# Mutations in an antibody Fv against a Chloroflexota cytoplasmic protein

The target is a cytoplasmic protein from an unclassified member of the Chloroflexota; the sequence may be one domain of it. The binder is an antibody Fv, a heavy and a light variable domain.

Target: MSLGVCTIQLRLPENHSLKDKRKVLKSVIARVRNKYNVAIAELDDQDLWQLATLGVACLSNDAQQVDKVLSKVVDFIAESRLDAEILDYHIEIMPFP

Starting design: VH: QVQLQESGAELVRPGASVKLSCKASGYSIGYNSMNWVKQRPGQGLEWIGNIRPGVGATNYNQKFKDKATLTVDKSSNTAYIQLSSPTSEDSAVYYCTRYTGGAYYWGQGTTLTVSA VL: DIQLTQSPALMSASPGEKVTMTCSASSSVGIIYWYQQKPRSSPKPWIYLTSKLVSGVPARFSGSGSGTSYSLTISSMEAEDAATYYCQQFFDYPWTFGGGTKLELK

Binder residues carry the prefix H: or L:, and residues without a prefix belong to the target. Numbering is sequential along each chain, not an antibody scheme. Every structure and every verdict on binding below is a computed prediction, not a laboratory measurement.

In the starting design, the heavy chain covers a helix and a neighbouring strand. H:Y31 lies against V74, D75 and A78 and hydrogen-bonds to D75 and E79, while H:S33 and H:R52 meet E85. H:V55 rests on E79 and L82, and H:Y99 on L87. The light chain covers two loops and the residues beside them. L:I31 contacts L48, L:F91 sits among H16, W49 and Q50, and L:F90, L:Y93 and L:W95 surround R11. This design is the first incumbent.

## 1. H:S33A

The mutation is in CDR-H1. In the incumbent, H:S33 hydrogen-bonds to E85 and packs against it.

H:S33A is likely a setback, by the prediction, and the incumbent stays. The model does not place the mutant reliably, so its contacts are unknown. Alanine has no hydroxyl, so the probable cost is the hydrogen bond to E85.

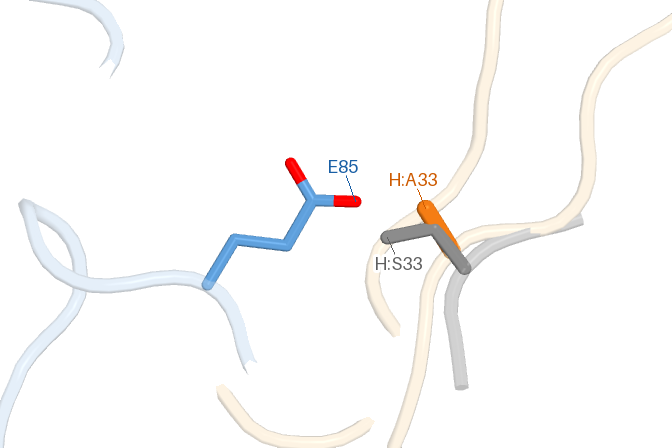
Close-up of H:S33A laid onto the earlier design's pose, with the old side chain in gray, the new one in orange and target residue E85 in blue. Dashes in these pictures mark polar contacts in a single prediction; the text goes by what most predictions agree on, which may be fewer bonds.

## 2. L:G30D

The mutation is in CDR-L1, where L:G30 only grazes L48.

Predicted binding of the target by this binder improves after L:G30D, and the mutant becomes the incumbent. The new aspartate side chain hydrogen-bonds to the backbone of W49. Packing of H:S33 on E85 and of L:F90 on L51 is lost. The gain plausibly comes from the added polar group, since glycine has no side chain to offer.

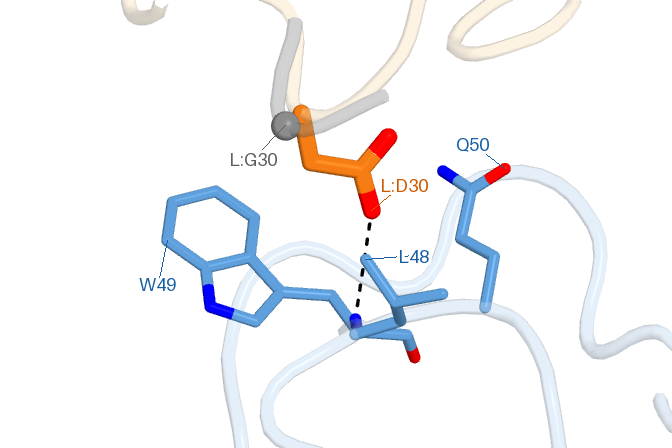
Close-up of L:G30D with target residues L48, W49 and Q50.

## 3. H:Y104Q/L:L49D

H:Y104, in CDR-H3, has marginal contact with R11 and L87. L:L49, in CDR-L2, has equally slight contact with L48 and L51.

In silico, the H:Y104Q/L:L49D variant's affinity declines sharply relative to the incumbent, which is retained. Neither new residue can be assigned contacts with confidence. An acidic side chain near two leucines is a plausible problem, but the pair does not show which mutation does the harm.

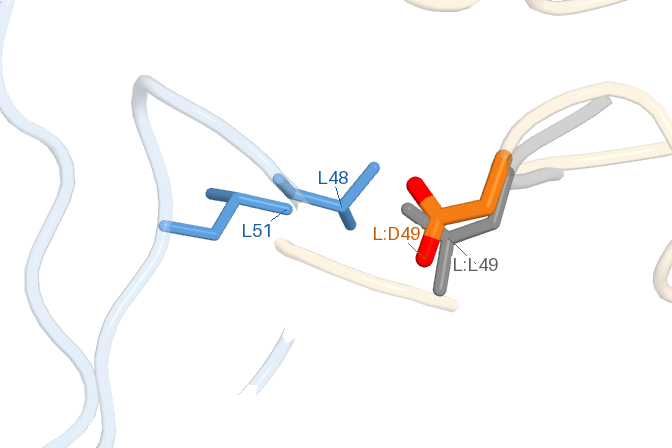
Close-up of L:L49D laid onto the earlier design's pose, with target residues L48 and L51.

## 4. H:Y27F/H:S33A

Both mutations are in CDR-H1, and each removes a hydroxyl. H:Y27 has no stable contact with the target; H:S33 hydrogen-bonds to E85.

H:Y27F/H:S33A is likely a large setback, as predicted, and the incumbent stands. The model gives no dependable placement for the mutant. Loss of the serine hydroxyl near E85 again fits the direction of the result, though any contribution from H:Y27F remains unseparated.

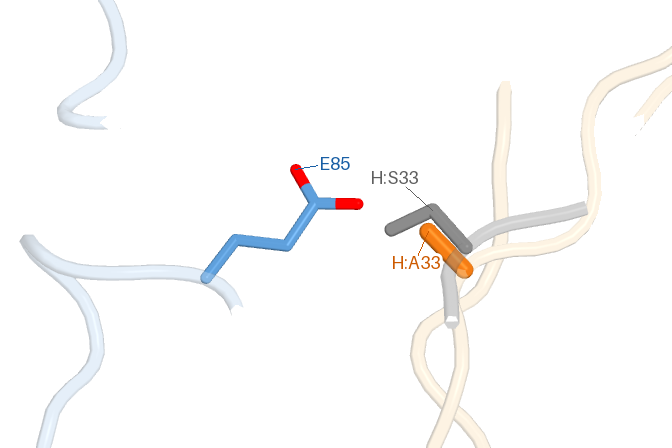
Close-up of H:S33A laid onto the earlier design's pose, with target residue E85.

## 5. H:V55A/L:F91A

H:V55, in CDR-H2, packs on E79. L:F91, in CDR-L3, packs on H16, W49 and Q50, and its backbone hydrogen-bonds to Q50.

Predicted binding of the target by this binder after H:V55A/L:F91A remains comparable, and the incumbent is kept. H:A55 has no stable contact. L:A91 still packs on Q50 and forms a backbone-to-backbone hydrogen bond with E14, but leaves H16 and W49. Perhaps neither larger side chain is essential here, although opposing effects could also cancel.

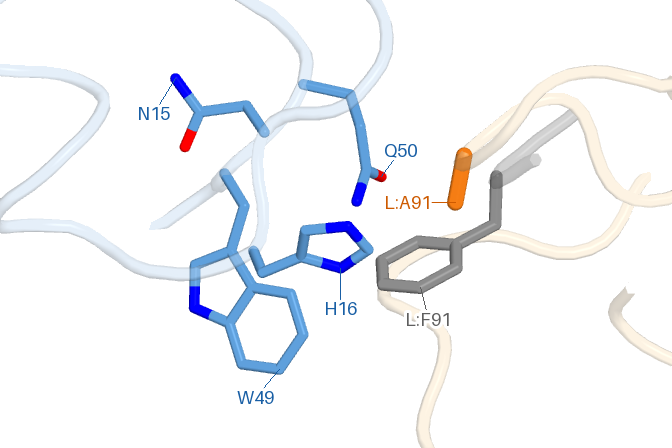
Close-up of L:F91A with target residues N15, H16, W49 and Q50.

## 6. H:S33D

This mutation returns to the CDR-H1 serine that hydrogen-bonds to E85, replacing it with an acid.

In silico, the H:S33D variant's affinity declines strongly relative to the incumbent, which does not change. The mutant's contacts cannot be read with confidence. Aspartate and E85 are both negatively charged, so repulsion is a likely contributor.

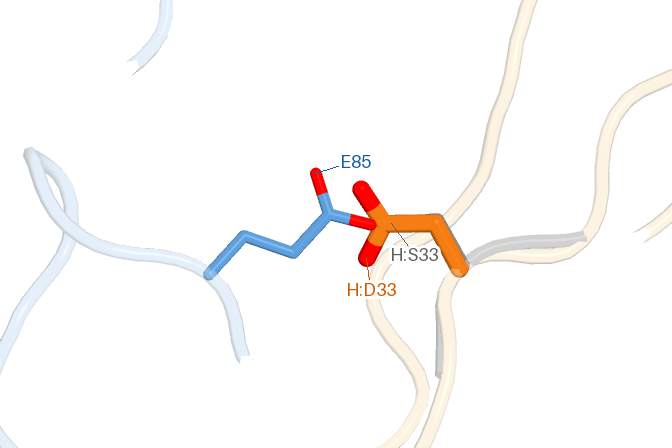
Close-up of H:S33D laid onto the earlier design's pose, with target residue E85.

## 7. L:F91N/L:D92K/L:W95Q

All three mutations are in CDR-L3. L:F91 packs on H16, W49 and Q50, with a backbone hydrogen bond to Q50. L:D92 hydrogen-bonds to H16 but lies close to E14, which has the same charge. L:W95 packs on R11.

L:F91N/L:D92K/L:W95Q is likely a setback in the prediction, so the incumbent remains. L:N91 keeps contact only with Q50, L:K92 packs on H16, and L:Q95 has no stable contact. L:D30 gains hydrogen bonds to Q50, while H:R52 loses its contacts with R81 and L82. Losing the aromatic surface beside R11 may contribute, but the three mutations are not separated.

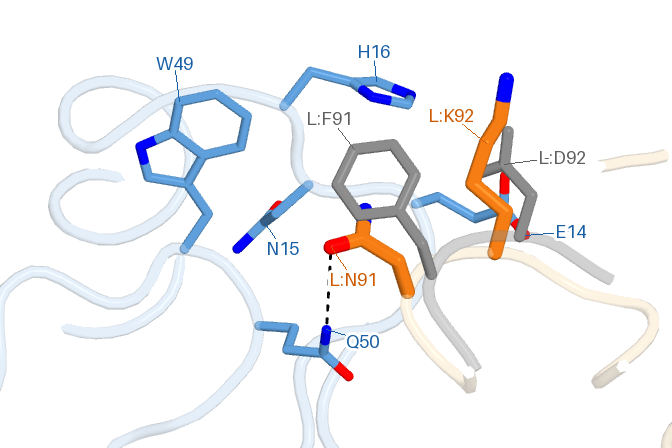
Close-up of L:F91N and L:D92K with target residues E14, N15, H16, W49 and Q50.

## 8. H:N32D/L:Y93F

H:N32, in CDR-H1, packs on L87 and hydrogen-bonds to its backbone. L:Y93, in CDR-L3, hydrogen-bonds to R11 and packs on P13 and E14.

Predicted binding of the target by this binder deteriorates markedly after H:N32D/L:Y93F, and the incumbent is retained. Neither replacement has a trustworthy placement. Phenylalanine lacks the tyrosine hydroxyl and so cannot replace its hydrogen bond to R11, but the share due to H:N32D is unknown.

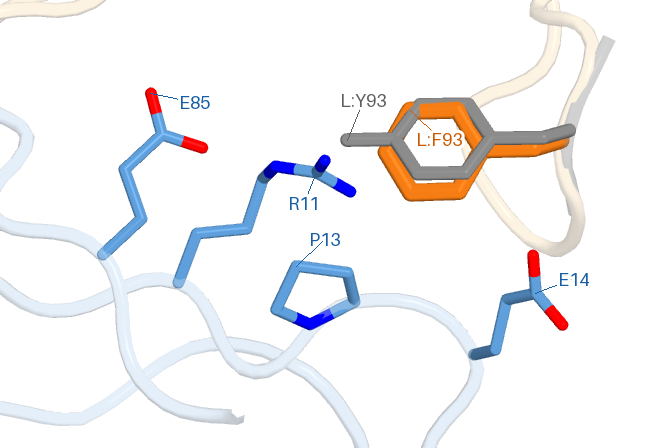
Close-up of L:Y93F laid onto the earlier design's pose, with target residues R11, P13, E14 and E85.

## 9. H:S33R/L:I31T/L:Y93I

H:S33 hydrogen-bonds to E85, L:I31 packs on L48 and L51, and L:Y93 hydrogen-bonds to R11 while packing on P13 and E14.

In silico, the H:S33R/L:I31T/L:Y93I variant's affinity falls far below that of the incumbent, which stays. The model leaves the contacts of all three new residues uncertain. Isoleucine has neither the ring nor the hydroxyl of tyrosine, a probable loss near R11, though the other two mutations may matter as much.

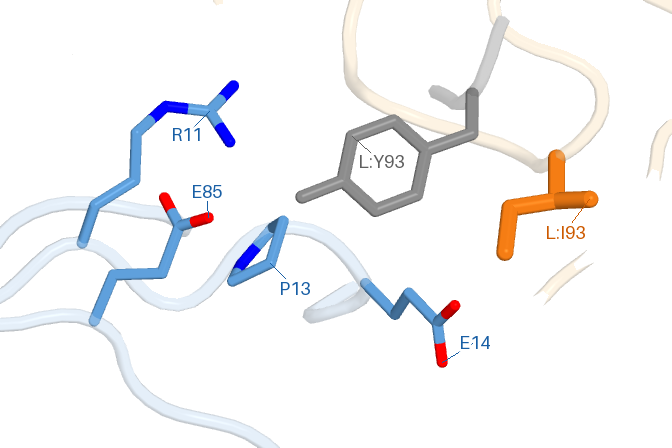
Close-up of L:Y93I with target residues R11, P13, E14 and E85.

## 10. H:R52K

In CDR-H2, H:R52 hydrogen-bonds to the backbones of R81 and L82 and packs on L82 and E85.

H:R52K is likely a severe setback, again as a prediction, and the incumbent is unchanged. No contact of the lysine can be stated with confidence. Lysine keeps the positive charge but not arginine's broad capacity for several hydrogen bonds, so charge alone seems insufficient here.

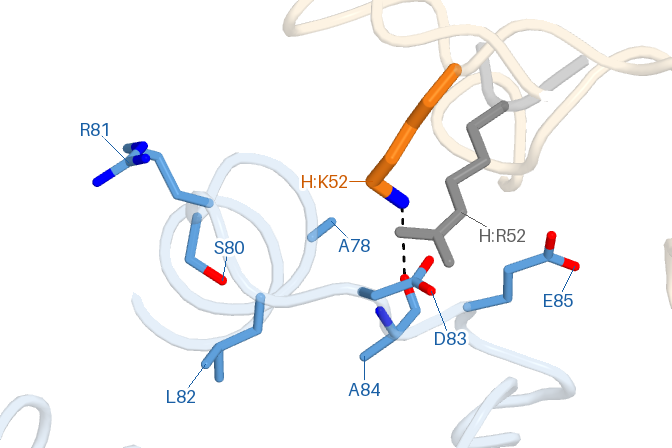
Close-up of H:R52K with target residues A78, S80, R81, L82, D83, A84 and E85.

## 11. H:Y31W/H:R52N

H:Y31 packs on V74, D75, A78 and Y89 and hydrogen-bonds to D75. H:R52 hydrogen-bonds to the backbones of R81 and L82 and packs on L82 and E85.

Predicted binding of the target by this binder after H:Y31W/H:R52N deteriorates heavily, and the incumbent holds. The placement of both new residues is unreliable. Asparagine is shorter than arginine and uncharged, a likely handicap beside E85, but the part played by tryptophan is not isolated.

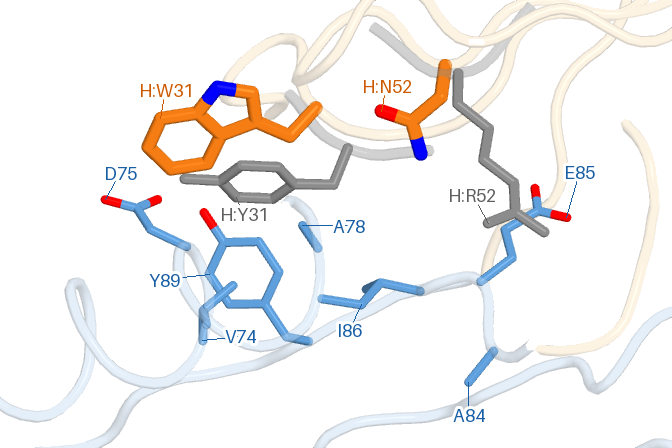
Close-up of H:Y31W and H:R52N laid onto the earlier design's pose, with target residues V74, D75, A78, A84, E85, I86 and Y89.

## 12. H:Y31H/L:W95F

H:Y31 has the same contacts with V74, D75, A78 and Y89 as before. L:W95 packs on R11.

In silico, the H:Y31H/L:W95F variant's affinity improves over the incumbent, and the mutant takes its place. H:H31 keeps its packing on V74 and D75 and its hydrogen bond to D75, while L:F95 packs on P13. H:Y104 gains a hydrogen bond to R11, and L:F91 a backbone-to-backbone one with E14; L:F90 and L:Y93 lose theirs to R11. Both replacements remain aromatic, which may preserve useful packing, but the gain cannot be assigned to either.

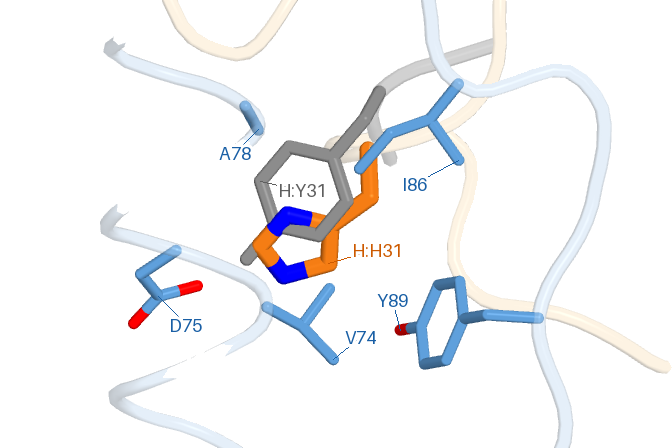
Close-up of H:Y31H with target residues V74, D75, A78, I86 and Y89.

## 13. H:N32Q/L:F91Q

H:N32 hydrogen-bonds to D88 and to the backbone of L87, and packs on Y89. L:F91 packs on H16, W49 and Q50, with backbone hydrogen bonds to E14 and Q50.

H:N32Q/L:F91Q is likely an improvement, according to the prediction, and becomes the incumbent. H:Q32 now packs on L87 without its former hydrogen bonds, and H:T100 loses one to D88. L:Q91 keeps the backbone bond to E14, packs on H16, and adds side-chain hydrogen bonds to Q50 and the backbone of N15. A polar amide plausibly suits this polar loop, though the two mutations are untested apart.

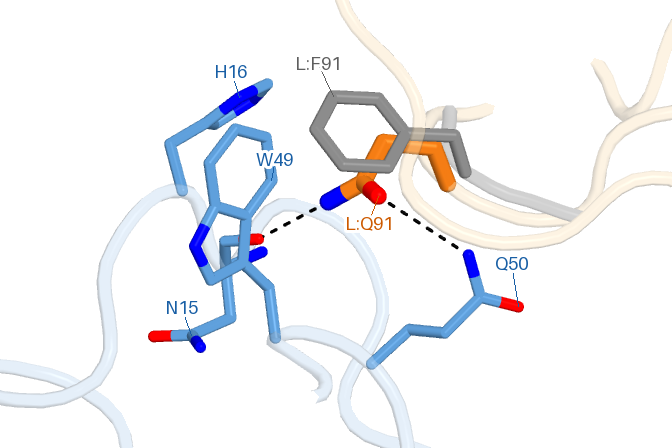
Close-up of L:F91Q with target residues N15, H16, W49 and Q50.

## 14. H:S33E/H:R52H/L:F90M

H:S33 hydrogen-bonds to E85 and packs on it. H:R52 forms a salt bridge with E85, packs on L82 and hydrogen-bonds to the backbones of L82 and A84. L:F90 packs on R11.

Predicted binding of the target by this binder after H:S33E/H:R52H/L:F90M improves, and the mutant is carried forward as the incumbent. H:E33 forms a salt bridge with R11 and a backbone-to-backbone hydrogen bond with L87. H:H52 keeps only packing on E85, and L:M90 makes a backbone hydrogen bond to R11. Glutamate is longer than the aspartate of H:S33D, which may help it pair with R11, but the trio's gain has no single proven source.

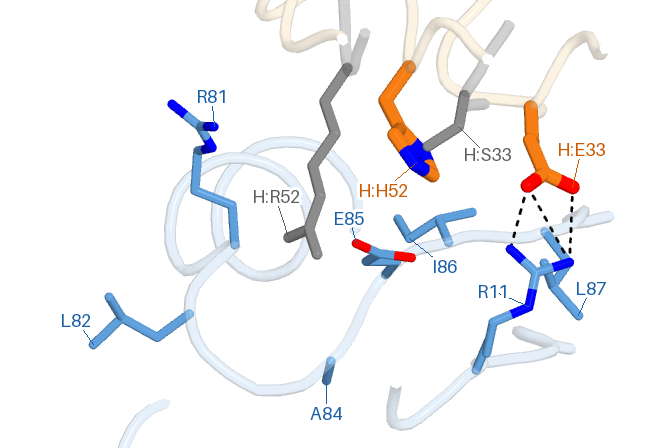
Close-up of H:R52H and H:S33E with target residues R11, R81, L82, A84, E85, I86 and L87.

## 15. H:H31V/H:Y99E/L:I31T

H:H31 packs on V74, D75, A78 and I86 and hydrogen-bonds to D75. H:Y99, in CDR-H3, packs on Q9 and L87, and L:I31 on L48 and L51.

In silico, the H:H31V/H:Y99E/L:I31T variant's affinity declines greatly relative to the incumbent, which remains in place. None of the three new residues is positioned with confidence. Valine's side chain cannot hydrogen-bond to D75, one likely loss among three unseparated changes.

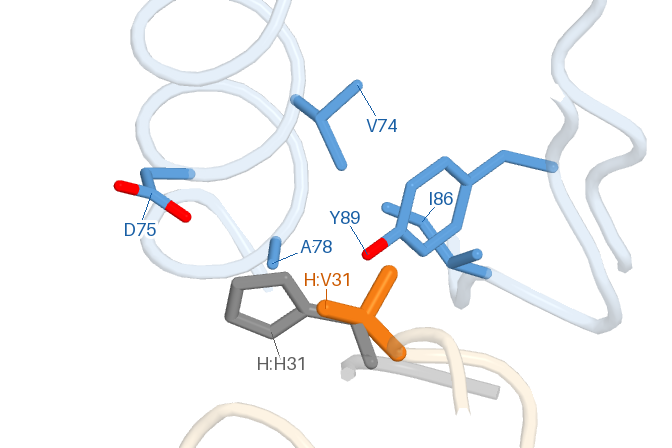
Close-up of H:H31V laid onto the earlier design's pose, with target residues V74, D75, A78, I86 and Y89.

## 16. H:V55N/H:G101R/L:D92N

H:V55 packs on A78 and E79. H:G101, in CDR-H3, has minimal contact with Q9 and D88. L:D92 packs on E14 despite the like charge and hydrogen-bonds to H16.

H:V55N/H:G101R/L:D92N is likely a major setback, by the same kind of prediction, and the incumbent stays. H:N55 exchanges packing for a hydrogen bond to the backbone of A78, H:R101 gains little, and L:N92 hydrogen-bonds to both E14 and H16. Elsewhere, H:E33 loses its backbone bond with L87 and L:M90 its bond to R11. These contacts do not identify which mutation is responsible.

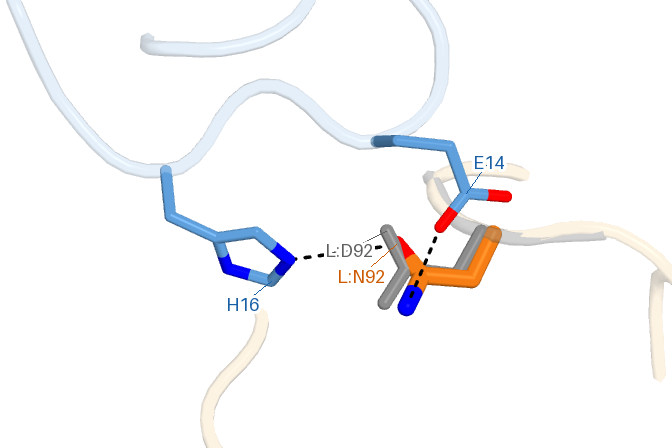
Close-up of L:D92N with target residues E14 and H16.

## Final design and what the target favors

The best design overall is the mutant from section 14, predicted to bind far better than the starting design.

Final design: VH: QVQLQESGAELVRPGASVKLSCKASGYSIGHQEMNWVKQRPGQGLEWIGNIHPGVGATNYNQKFKDKATLTVDKSSNTAYIQLSSPTSEDSAVYYCTRYTGGAYYWGQGTTLTVSA VL: DIQLTQSPALMSASPGEKVTMTCSASSSVDIIYWYQQKPRSSPKPWIYLTSKLVSGVPARFSGSGSGTSYSLTISSMEAEDAATYYCQQMQDYPFTFGGGTKLELK

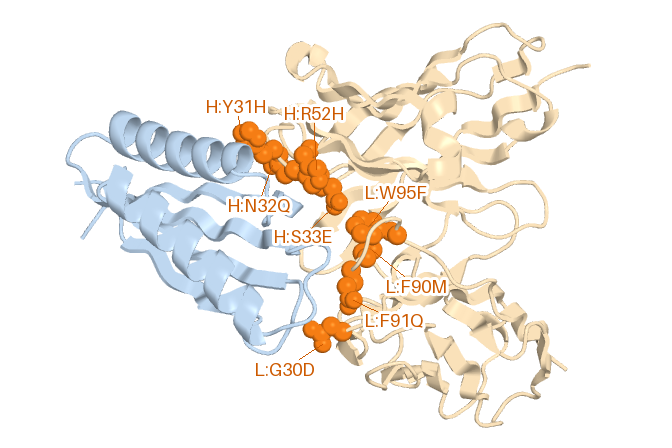
The whole final complex, with the target in pale blue, the binder in pale orange and the side chains that differ from the start as orange spheres.

The predictions favor a heavy chain that matches the charges on the helix and strands. At H:33, glutamate facing R11 appears in the best design; alanine and aspartate each lose alone. At H:31, a polar aromatic residue that packs on V74 and hydrogen-bonds to D75 is favored, with histidine the leading choice. H:R98 pairs with D88 and is untested by mutation. H:52 depends on context: lysine fails alone in the early design, whereas histidine succeeds alongside H:E33.

On the light chain, L:D30 has the clearest support, because it improves the prediction alone. Glutamine at L:91 suits the loop around H16 and Q50, though its gain is shared. Keeping tyrosine at L:93, isoleucine at L:31 and an aromatic residue at L:95 is prudent, since their less suitable replacements were tested only in combinations.

The predictions advise against an acid at L:49 or H:99 and against asparagine at H:55, all with the doubt that grouped mutations leave. Removing the like charge at L:92 is no assured gain: both variants that do so lose, in company with other changes.